# Nanobody substitutions against a DUF370 protein

The target is a DUF370 domain-containing protein from Bacillota.

Target sequence: MFIHIGNNNTVLVKDIIAILDKDTVESSETTKNFIERLIKKGLLFNFEDKEIKSYVIIGSDNKNSKYGLYTSSISSQALYQRINR

Starting nanobody, numbered sequentially along the chain: ELQLVESGGGLVQAGGSLTVSCAASGRFSRIFLMGWSRQAPGKERELVAGITIQGYTNYADSVKGRFTISRDNAKNTLYLQMNSLKPEDTAMYYCAAADTGSIRSLRFLNLAYWGQGTQVTVSG

Modelled complex:
Amino acid sequence: MFIHIGNNNTVLVKDIIAILDKDTVESSETTKNFIERLIKKGLLFNFEDKEIKSYVIIGSDNKNSKYGLYTSSISSQALYQRINR
Amino acid sequence: ELQLVESGGGLVQAGGSLTVSCAASGRFSRIFLMGWSRQAPGKERELVAGITIQGYTNYADSVKGRFTISRDNAKNTLYLQMNSLKPEDTAMYYCAAADTGSIRSLRFLNLAYWGQGTQVTVSG
């Protein structure tokens, strides 16, 4: 099962580890540092042209990393609603 | 500071191919994100393609299957191979890059470094 997370990006629901709201990431130094560590490892899977409202962390069993990061212009609340119908 | 210079633009017939490139130079640590945007006359700038330092790519729907982004990390050079060109691909093509892992640099429009652009014109 796939969901659309914006800008023509789709992800497998089973691969989603977390969906974090922009404000949560920006207000927590620990969370911000974790996201920035993923970016510095080159694990960002997309560009956004729009304001970022959420961060989607996926599990990936590829040869380069167990994790991947997407950004989304869709709020975390709206993305969770898509998962839950 | 990081400097980006595009080259390879020009006039090409519809259905033709062209490669544009972007050379990065100057002072920088690592270039985590690079990408191409374009702006046609009277239109807003749009993301065309992006690539991460690990080689993950993203494409606009309008160019998927026709354009290929790649980077040479040893030369810090970004490429865009454009095939099956259409008149609507006519635009100024800009290279952009981020040399920080800051979340403030994740939006393509907020990337810290931009080239001056190279014109691609598709006739026919």

All structures and binding changes here come from a prediction model's assessment of each mutant, not from measurement.

## 1. I53S

What happens when I53S puts a small polar side chain into the binder's CDR2?

Result: Predicted binding is about the same, and the parent stays. Isoleucine and serine both merely graze target Gly42, so this side chain probably contributes little. Elsewhere, packing is gained on target Ile39 and Phe47 and lost on Ile35, Leu44 and Tyr55.

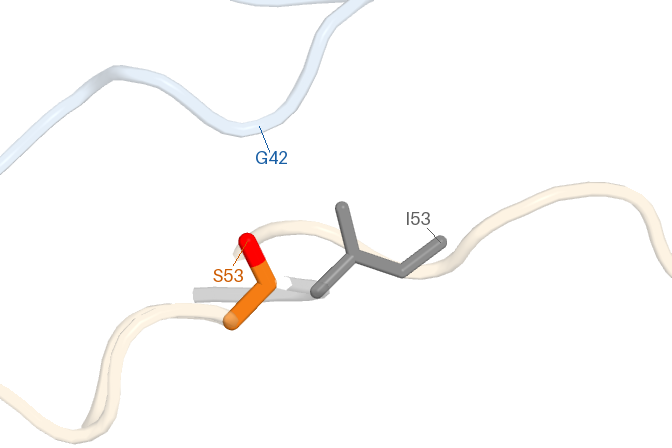
I53S beside target Gly42, with the old side chain gray, the new one orange and target residues blue. Here and below, any dashes link polar atoms that lie close in one sampled model; only those that persist from model to model count as bonds in the text.

## 2. F32Y+L109R

How does the binder fare with F32Y+L109R, adding a hydroxyl to CDR1 and a positive charge to CDR3?

Result: Predicted binding is stronger, and this mutant becomes the parent. Binder Leu109 hardly reached target Asp49, whereas Arg109 packs against it, forms a salt bridge and adds a hydrogen bond from its own backbone. Binder Tyr32 rests on target Lys40 as phenylalanine did. The charge pairing is a plausible explanation, though the two substitutions are not separated here.

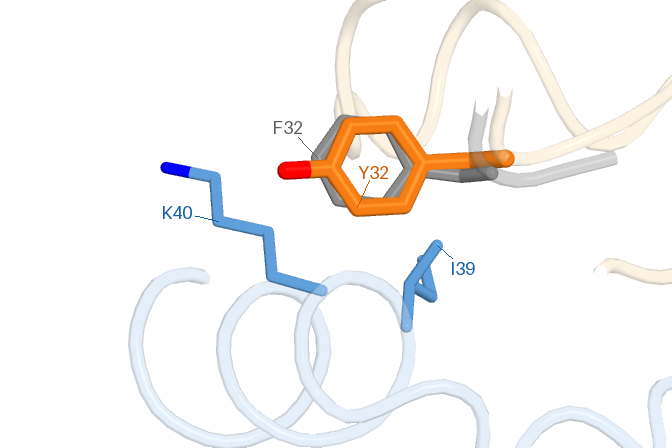
F32Y with target Ile39 and Lys40.

## 3. Y56N

Does it matter if Y56N trades a CDR2 ring for a short amide?

Result: The substitution is predicted to be harmless, but is not kept. Binder Asn56 still lies against target Phe45 and adds a hydrogen bond to the backbone of target Leu44. That bond may compensate for giving up the broad aromatic surface.

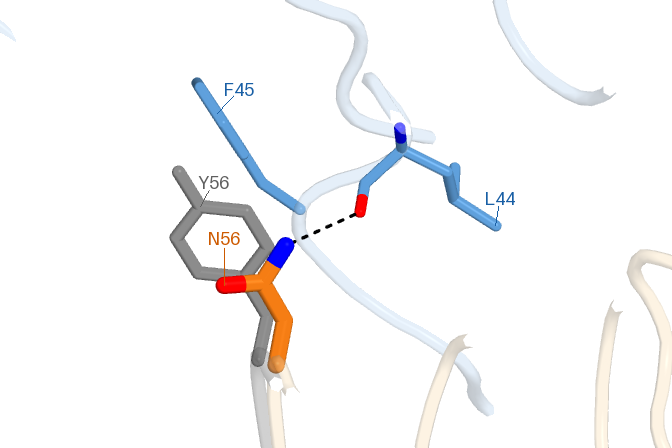
Y56N with target Leu44 and Phe45.

## 4. T52Y+I103F

What comes of T52Y+I103F, which places aromatic rings in CDR2 and CDR3?

Result: Predicted binding is far weaker, so the parent stands. In the parent, binder Thr52 sits against target Leu44, and binder Ile103 fits against the target helix at Lys32, Ile35 and Glu36. The mutant cannot be placed reliably on the target. Either ring might be too bulky, but there are no trustworthy new contacts to show it.

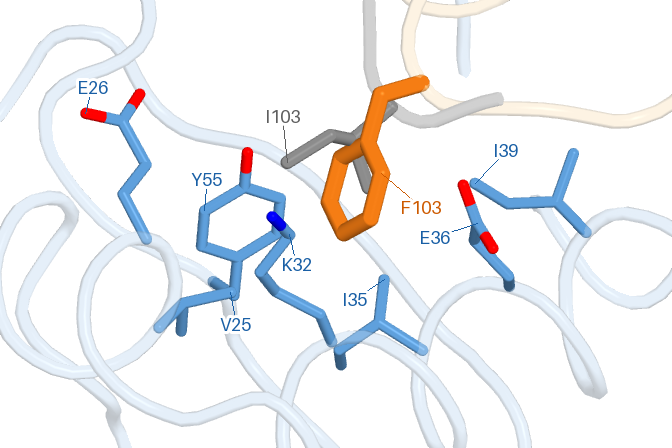
I103F with nearby target residues, including Lys32, Ile35, Glu36 and Ile39.

## 5. Y32R+F108M

What if Y32R+F108M exchanges rings in CDR1 and CDR3 for flexible chains?

Result: The pair is predicted to be very harmful and is dropped. The parent's Tyr32 leans on target Lys40, and its Phe108 on target Phe47 and Asp49. No dependable model of the mutant complex emerges. Repulsion between the new arginine and target Lys40 is one possibility, although this mutant alone cannot clear the methionine.

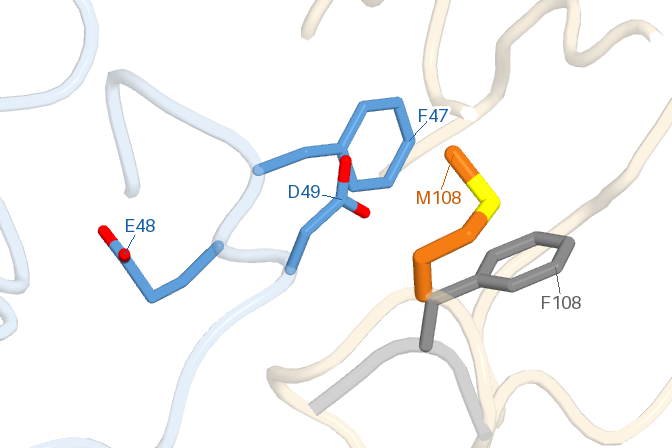
F108M with target Phe47, Glu48 and Asp49.

## 6. L33N+F108L

How does L33N+F108L do, with an amide in CDR1 and a branched aliphatic side chain in CDR3?

Result: Predicted binding is much weaker, and neither substitution is kept. The parent's Leu33 and Phe108 both press against target Phe47. The mutant's position on the target is uncertain, but making one partner polar while shrinking the other could leave that hydrophobic ring poorly covered.

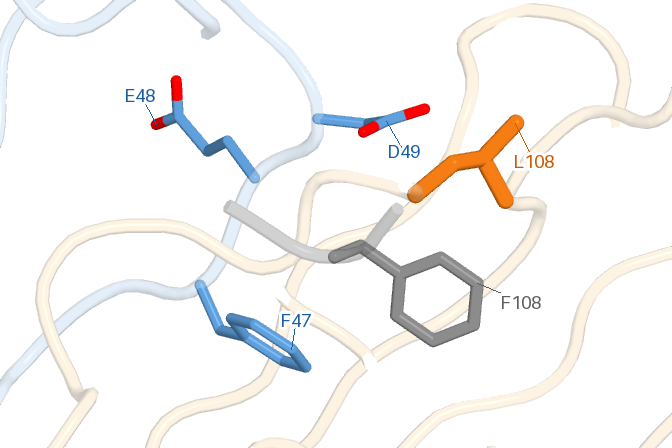
F108L overlaid on the parent's pose, with target Phe47, Glu48 and Asp49.

## 7. G101P+S105L

What does CDR3 make of a proline and a leucine, in G101P+S105L?

Result: The pair is predicted to be helpful, giving a new parent. Binder Gly101 only skimmed the target helix, while Pro101 packs against its Ile39 and Lys40. Binder Leu105, like the serine before it, scarcely meets target Phe47. Proline may supply nonpolar surface and steady the loop, though it is not tested alone. Nearby, binder Leu106 loses its packing on target Leu44 and Tyr55.

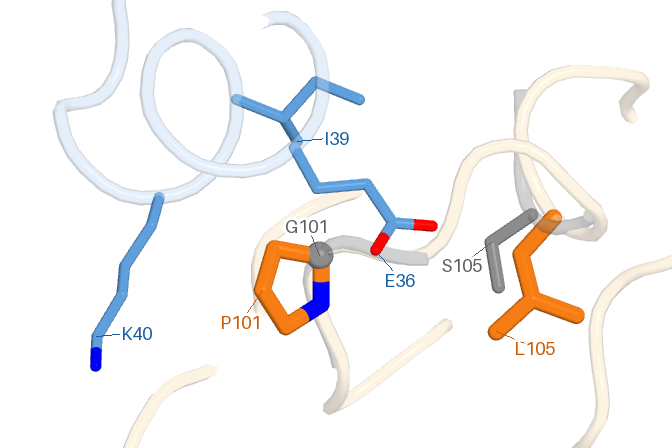
G101P+S105L with target Glu36, Ile39 and Lys40.

## 8. T52L+R109Y

Which way does T52L+R109Y move things, with leucine in CDR2 and tyrosine in CDR3?

Result: Predicted binding becomes far weaker, and the parent is retained. Binder Leu52 extends beyond target Leu44 to Asn46 and Phe47. Binder Tyr109 still touches target Asp49, but the salt bridge and backbone hydrogen bond are gone. Losing the charge pair, crowding binder position 52, or both could outweigh the added packing.

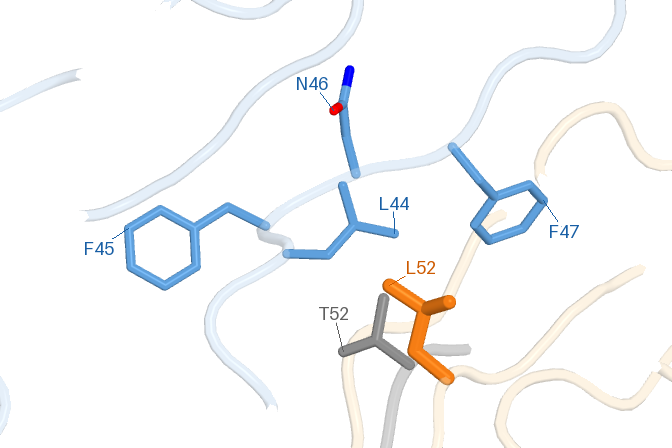
T52L with target Leu44, Phe45, Asn46 and Phe47.

## 9. Q54V+S102T

What follows when Q54V+S102T brings beta-branched side chains to CDR2 and CDR3?

Result: This mutant has weaker predicted binding and is set aside. Binder Gln54 hydrogen-bonded to the backbone of target Gly42, which valine can only pack against. Binder Thr102 stays at the fringe of the target helix, as serine did. The cost may come from branching that suits one of these loops poorly, but neither substitution is isolated.

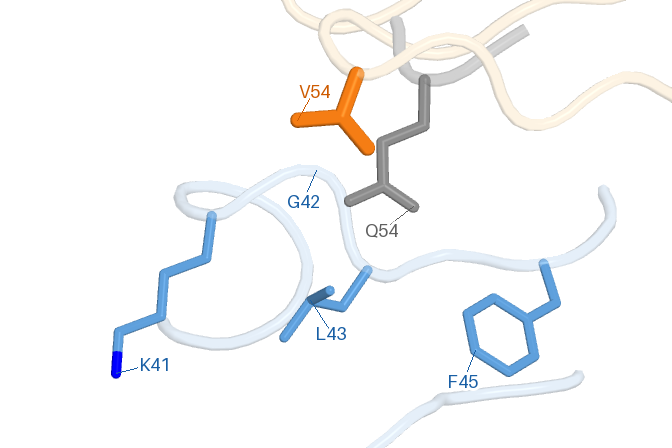
Q54V with target Lys41, Gly42, Leu43 and Phe45.

## 10. Q54G

And if Q54G removes that CDR2 side chain altogether?

Result: Predicted binding is stronger, and Q54G is carried forward. Binder Gly54 gives up the hydrogen bond and packing at target Gly42, while binder Thr52 gains a hydrogen bond to the backbone of target Leu44. Glycine's small size and backbone freedom may let CDR2 settle more comfortably against this target loop. A side chain can make contacts and still be worth removing.

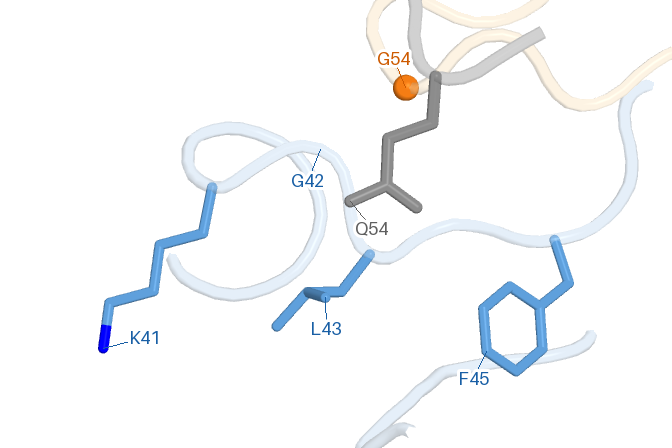
Q54G with target Lys41, Gly42, Leu43 and Phe45.

## 11. L33I+I53Q

What is the effect of L33I+I53Q, moving a branch in CDR1 and adding an amide to CDR2?

Result: The pair is predicted to be harmful, so the parent remains. Binder Ile33 keeps target Phe47 and adds Leu44, while binder Gln53 stays peripheral. Binder Arg107 loses its hydrogen bond to the backbone of target Asp49. With packing gained and little lost, the contacts do not clearly explain the decline.

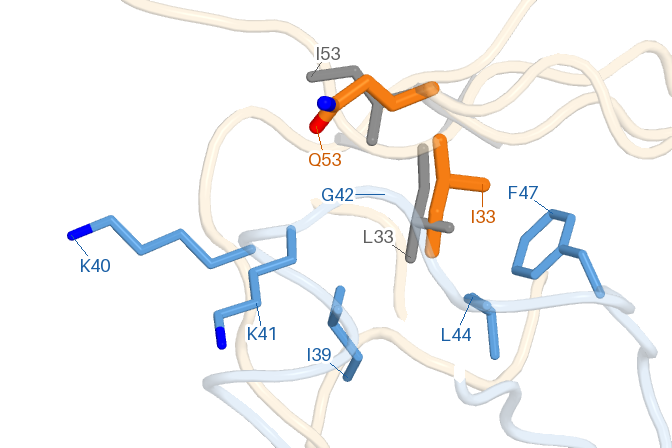
L33I+I53Q with target residues including Ile39, Gly42, Leu44 and Phe47.

## 12. T52Q+R107Y

How do a longer polar side chain in CDR2 and a ring in CDR3 fare, in T52Q+R107Y?

Result: Binding is predicted to be far weaker, and both are discarded. Binder Gln52 keeps threonine's contacts with target Leu44 and also bonds to the backbone of target Gly42. Binder Tyr107 packs on target Glu51 and Ile52 but lacks arginine's hydrogen bond to the Asp49 backbone. Binder Arg109 also loses its packing and backbone hydrogen bond at that aspartate, suggesting a loosened hold on the acidic loop.

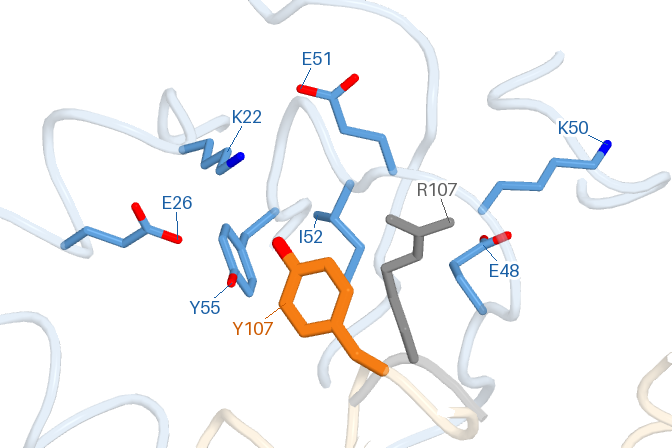
R107Y with target residues including Glu48, Lys50, Glu51 and Ile52.

## 13. G54V+Y56N

What happens when G54V+Y56N changes two CDR2 positions together?

Result: Predicted binding weakens sharply, leaving the parent in place. Binder Val54 packs against target Gly42, which glycine hardly touched. Binder Asn56 retains target Phe45 but lacks the hydrogen bond that Tyr56 now makes to target Lys66. Y56N was predicted to be harmless in a parent without that bond, so either its loss or the loss of glycine's freedom could matter here.

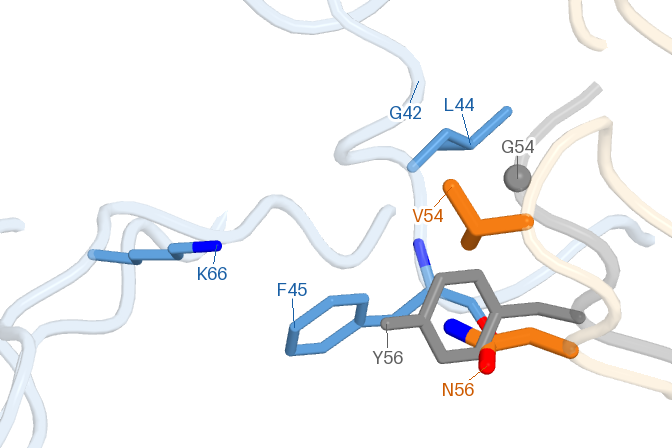
G54V+Y56N with target Gly42, Leu44, Phe45 and Lys66.

## 14. Y32F+F108M

Where does Y32F+F108M land, removing a CDR1 hydroxyl and putting methionine in CDR3?

Result: Predicted binding is essentially unchanged, as is the choice of parent. Binder Phe32 still rests on target Lys40. Binder Met108 preserves the packing on target Phe47 and Asp49 and the backbone pairing with Glu48, and adds a backbone hydrogen bond to Asp49. This tolerance points toward Arg32 as the problem in mutant 5, and Arg109 as the benefit in mutant 2.

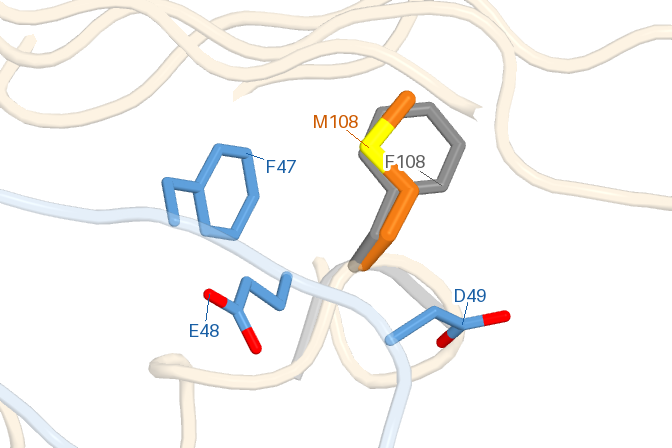
F108M beside target Phe47, Glu48 and Asp49.

## 15. L105S+F108M

What if that methionine comes with a CDR3 serine, in L105S+F108M?

Result: The pair is predicted to be harmless, with no gain to carry forward. Binder Met108 repeats its contacts from the previous mutant, and binder position 105 only brushes target Phe47 with either side chain. Leucine seems dispensable there, which indirectly favors proline as the useful part of mutant 7.

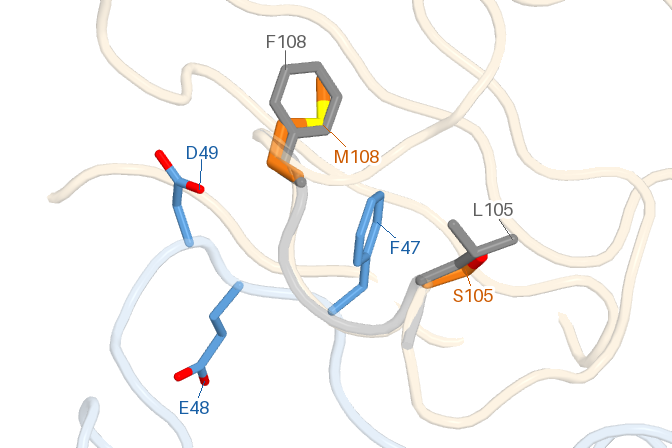
L105S+F108M with target Phe47, Glu48 and Asp49.

## 16. G35I+L105I

Do isoleucines in CDR1 and CDR3, from G35I+L105I, make a difference?

Result: Predicted binding stays about level, and the parent is kept. Binder Ile35 packs against target Phe47, which glycine scarcely reached, while binder Ile105 remains marginal. Binder Leu106 gains target Leu44 and Tyr55, but binder Arg107 loses contacts with target Asp49, Lys50 and Glu51. These gains and losses may cancel.

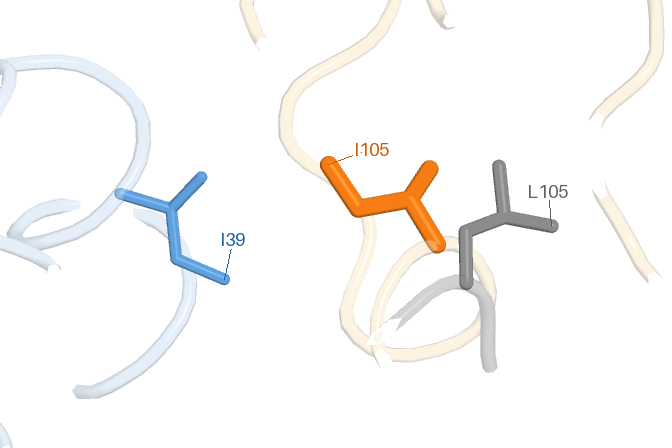
L105I with target Ile39.

## 17. Y56N+R109L

What does Y56N+R109L do, with an amide in CDR2 and leucine back in CDR3?

Result: Predicted binding is weaker, and the mutant is not adopted. Binder Asn56 keeps target Phe45 but has no hydrogen bond to Lys66. Binder Leu109 touches target Asp49 without the salt bridge or backbone hydrogen bond. Both sites retain packing while losing polar interactions, so either may contribute.

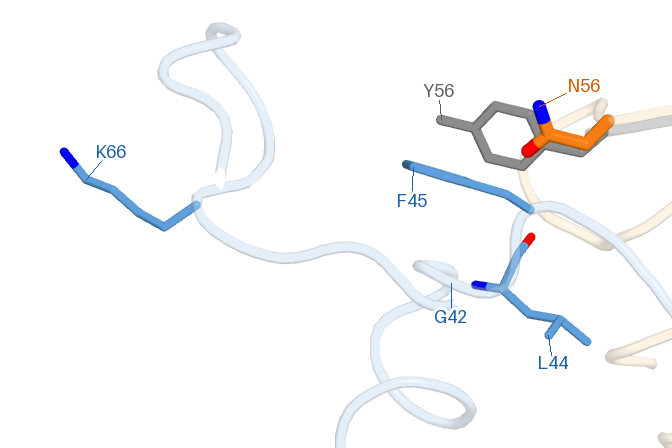
Y56N with target Gly42, Leu44, Phe45 and Lys66.

## The overall ranking and what this target wants

Mutant 10 ranks best, carrying F32Y+Q54G+G101P+S105L+L109R relative to the start. Its predicted binding is far stronger than the starting nanobody's, and its interface is modelled with moderate confidence.

Final sequence: ELQLVESGGGLVQAGGSLTVSCAASGRFSRIYLMGWSRQAPGKERELVAGITIGGYTNYADSVKGRFTISRDNAKNTLYLQMNSLKPEDTAMYYCAAADTPSIRLLRFRNLAYWGQGTQVTVSG

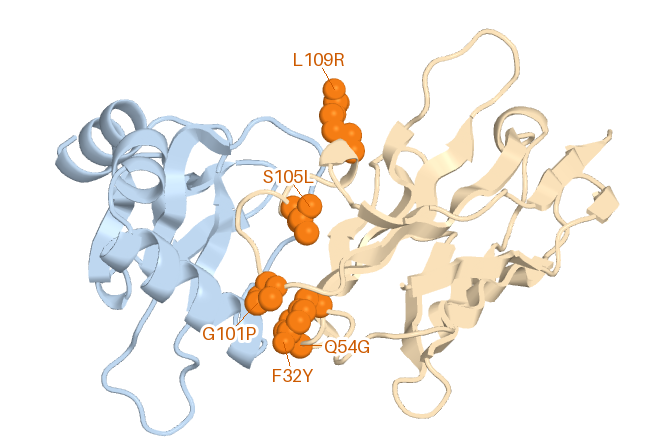
The final complex, with the target pale blue, the binder pale orange and side chains that differ from the start as orange spheres.

The predictions favor a binder that covers target Phe47 with hydrophobic side chains and meets the neighboring acidic stretch with positive ones. Binder Leu33, Phe108 and Leu111 provide the cover, with methionine tolerated at 108. Binder Arg109 pairs with target Asp49, and binder Arg107 bonds to that residue's backbone.

Against the target helix from Lys32 to Lys40, the favored binder has an aromatic residue at 32, proline at 101 and isoleucine at 103. In CDR2, the predictions favor glycine at 54, alongside a compact Thr52 that bonds to the backbone of target Leu44, and a Tyr56 that reaches target Phe45 and Lys66. Binder positions 53 and 105 make little contact and tolerate serine.

The predictions argue against larger residues at binder position 52, valine at 54, arginine at 32, a polar residue at 33, and replacing Arg107 or Arg109. Each of these cautions rests on paired substitutions, so the blame remains an inference.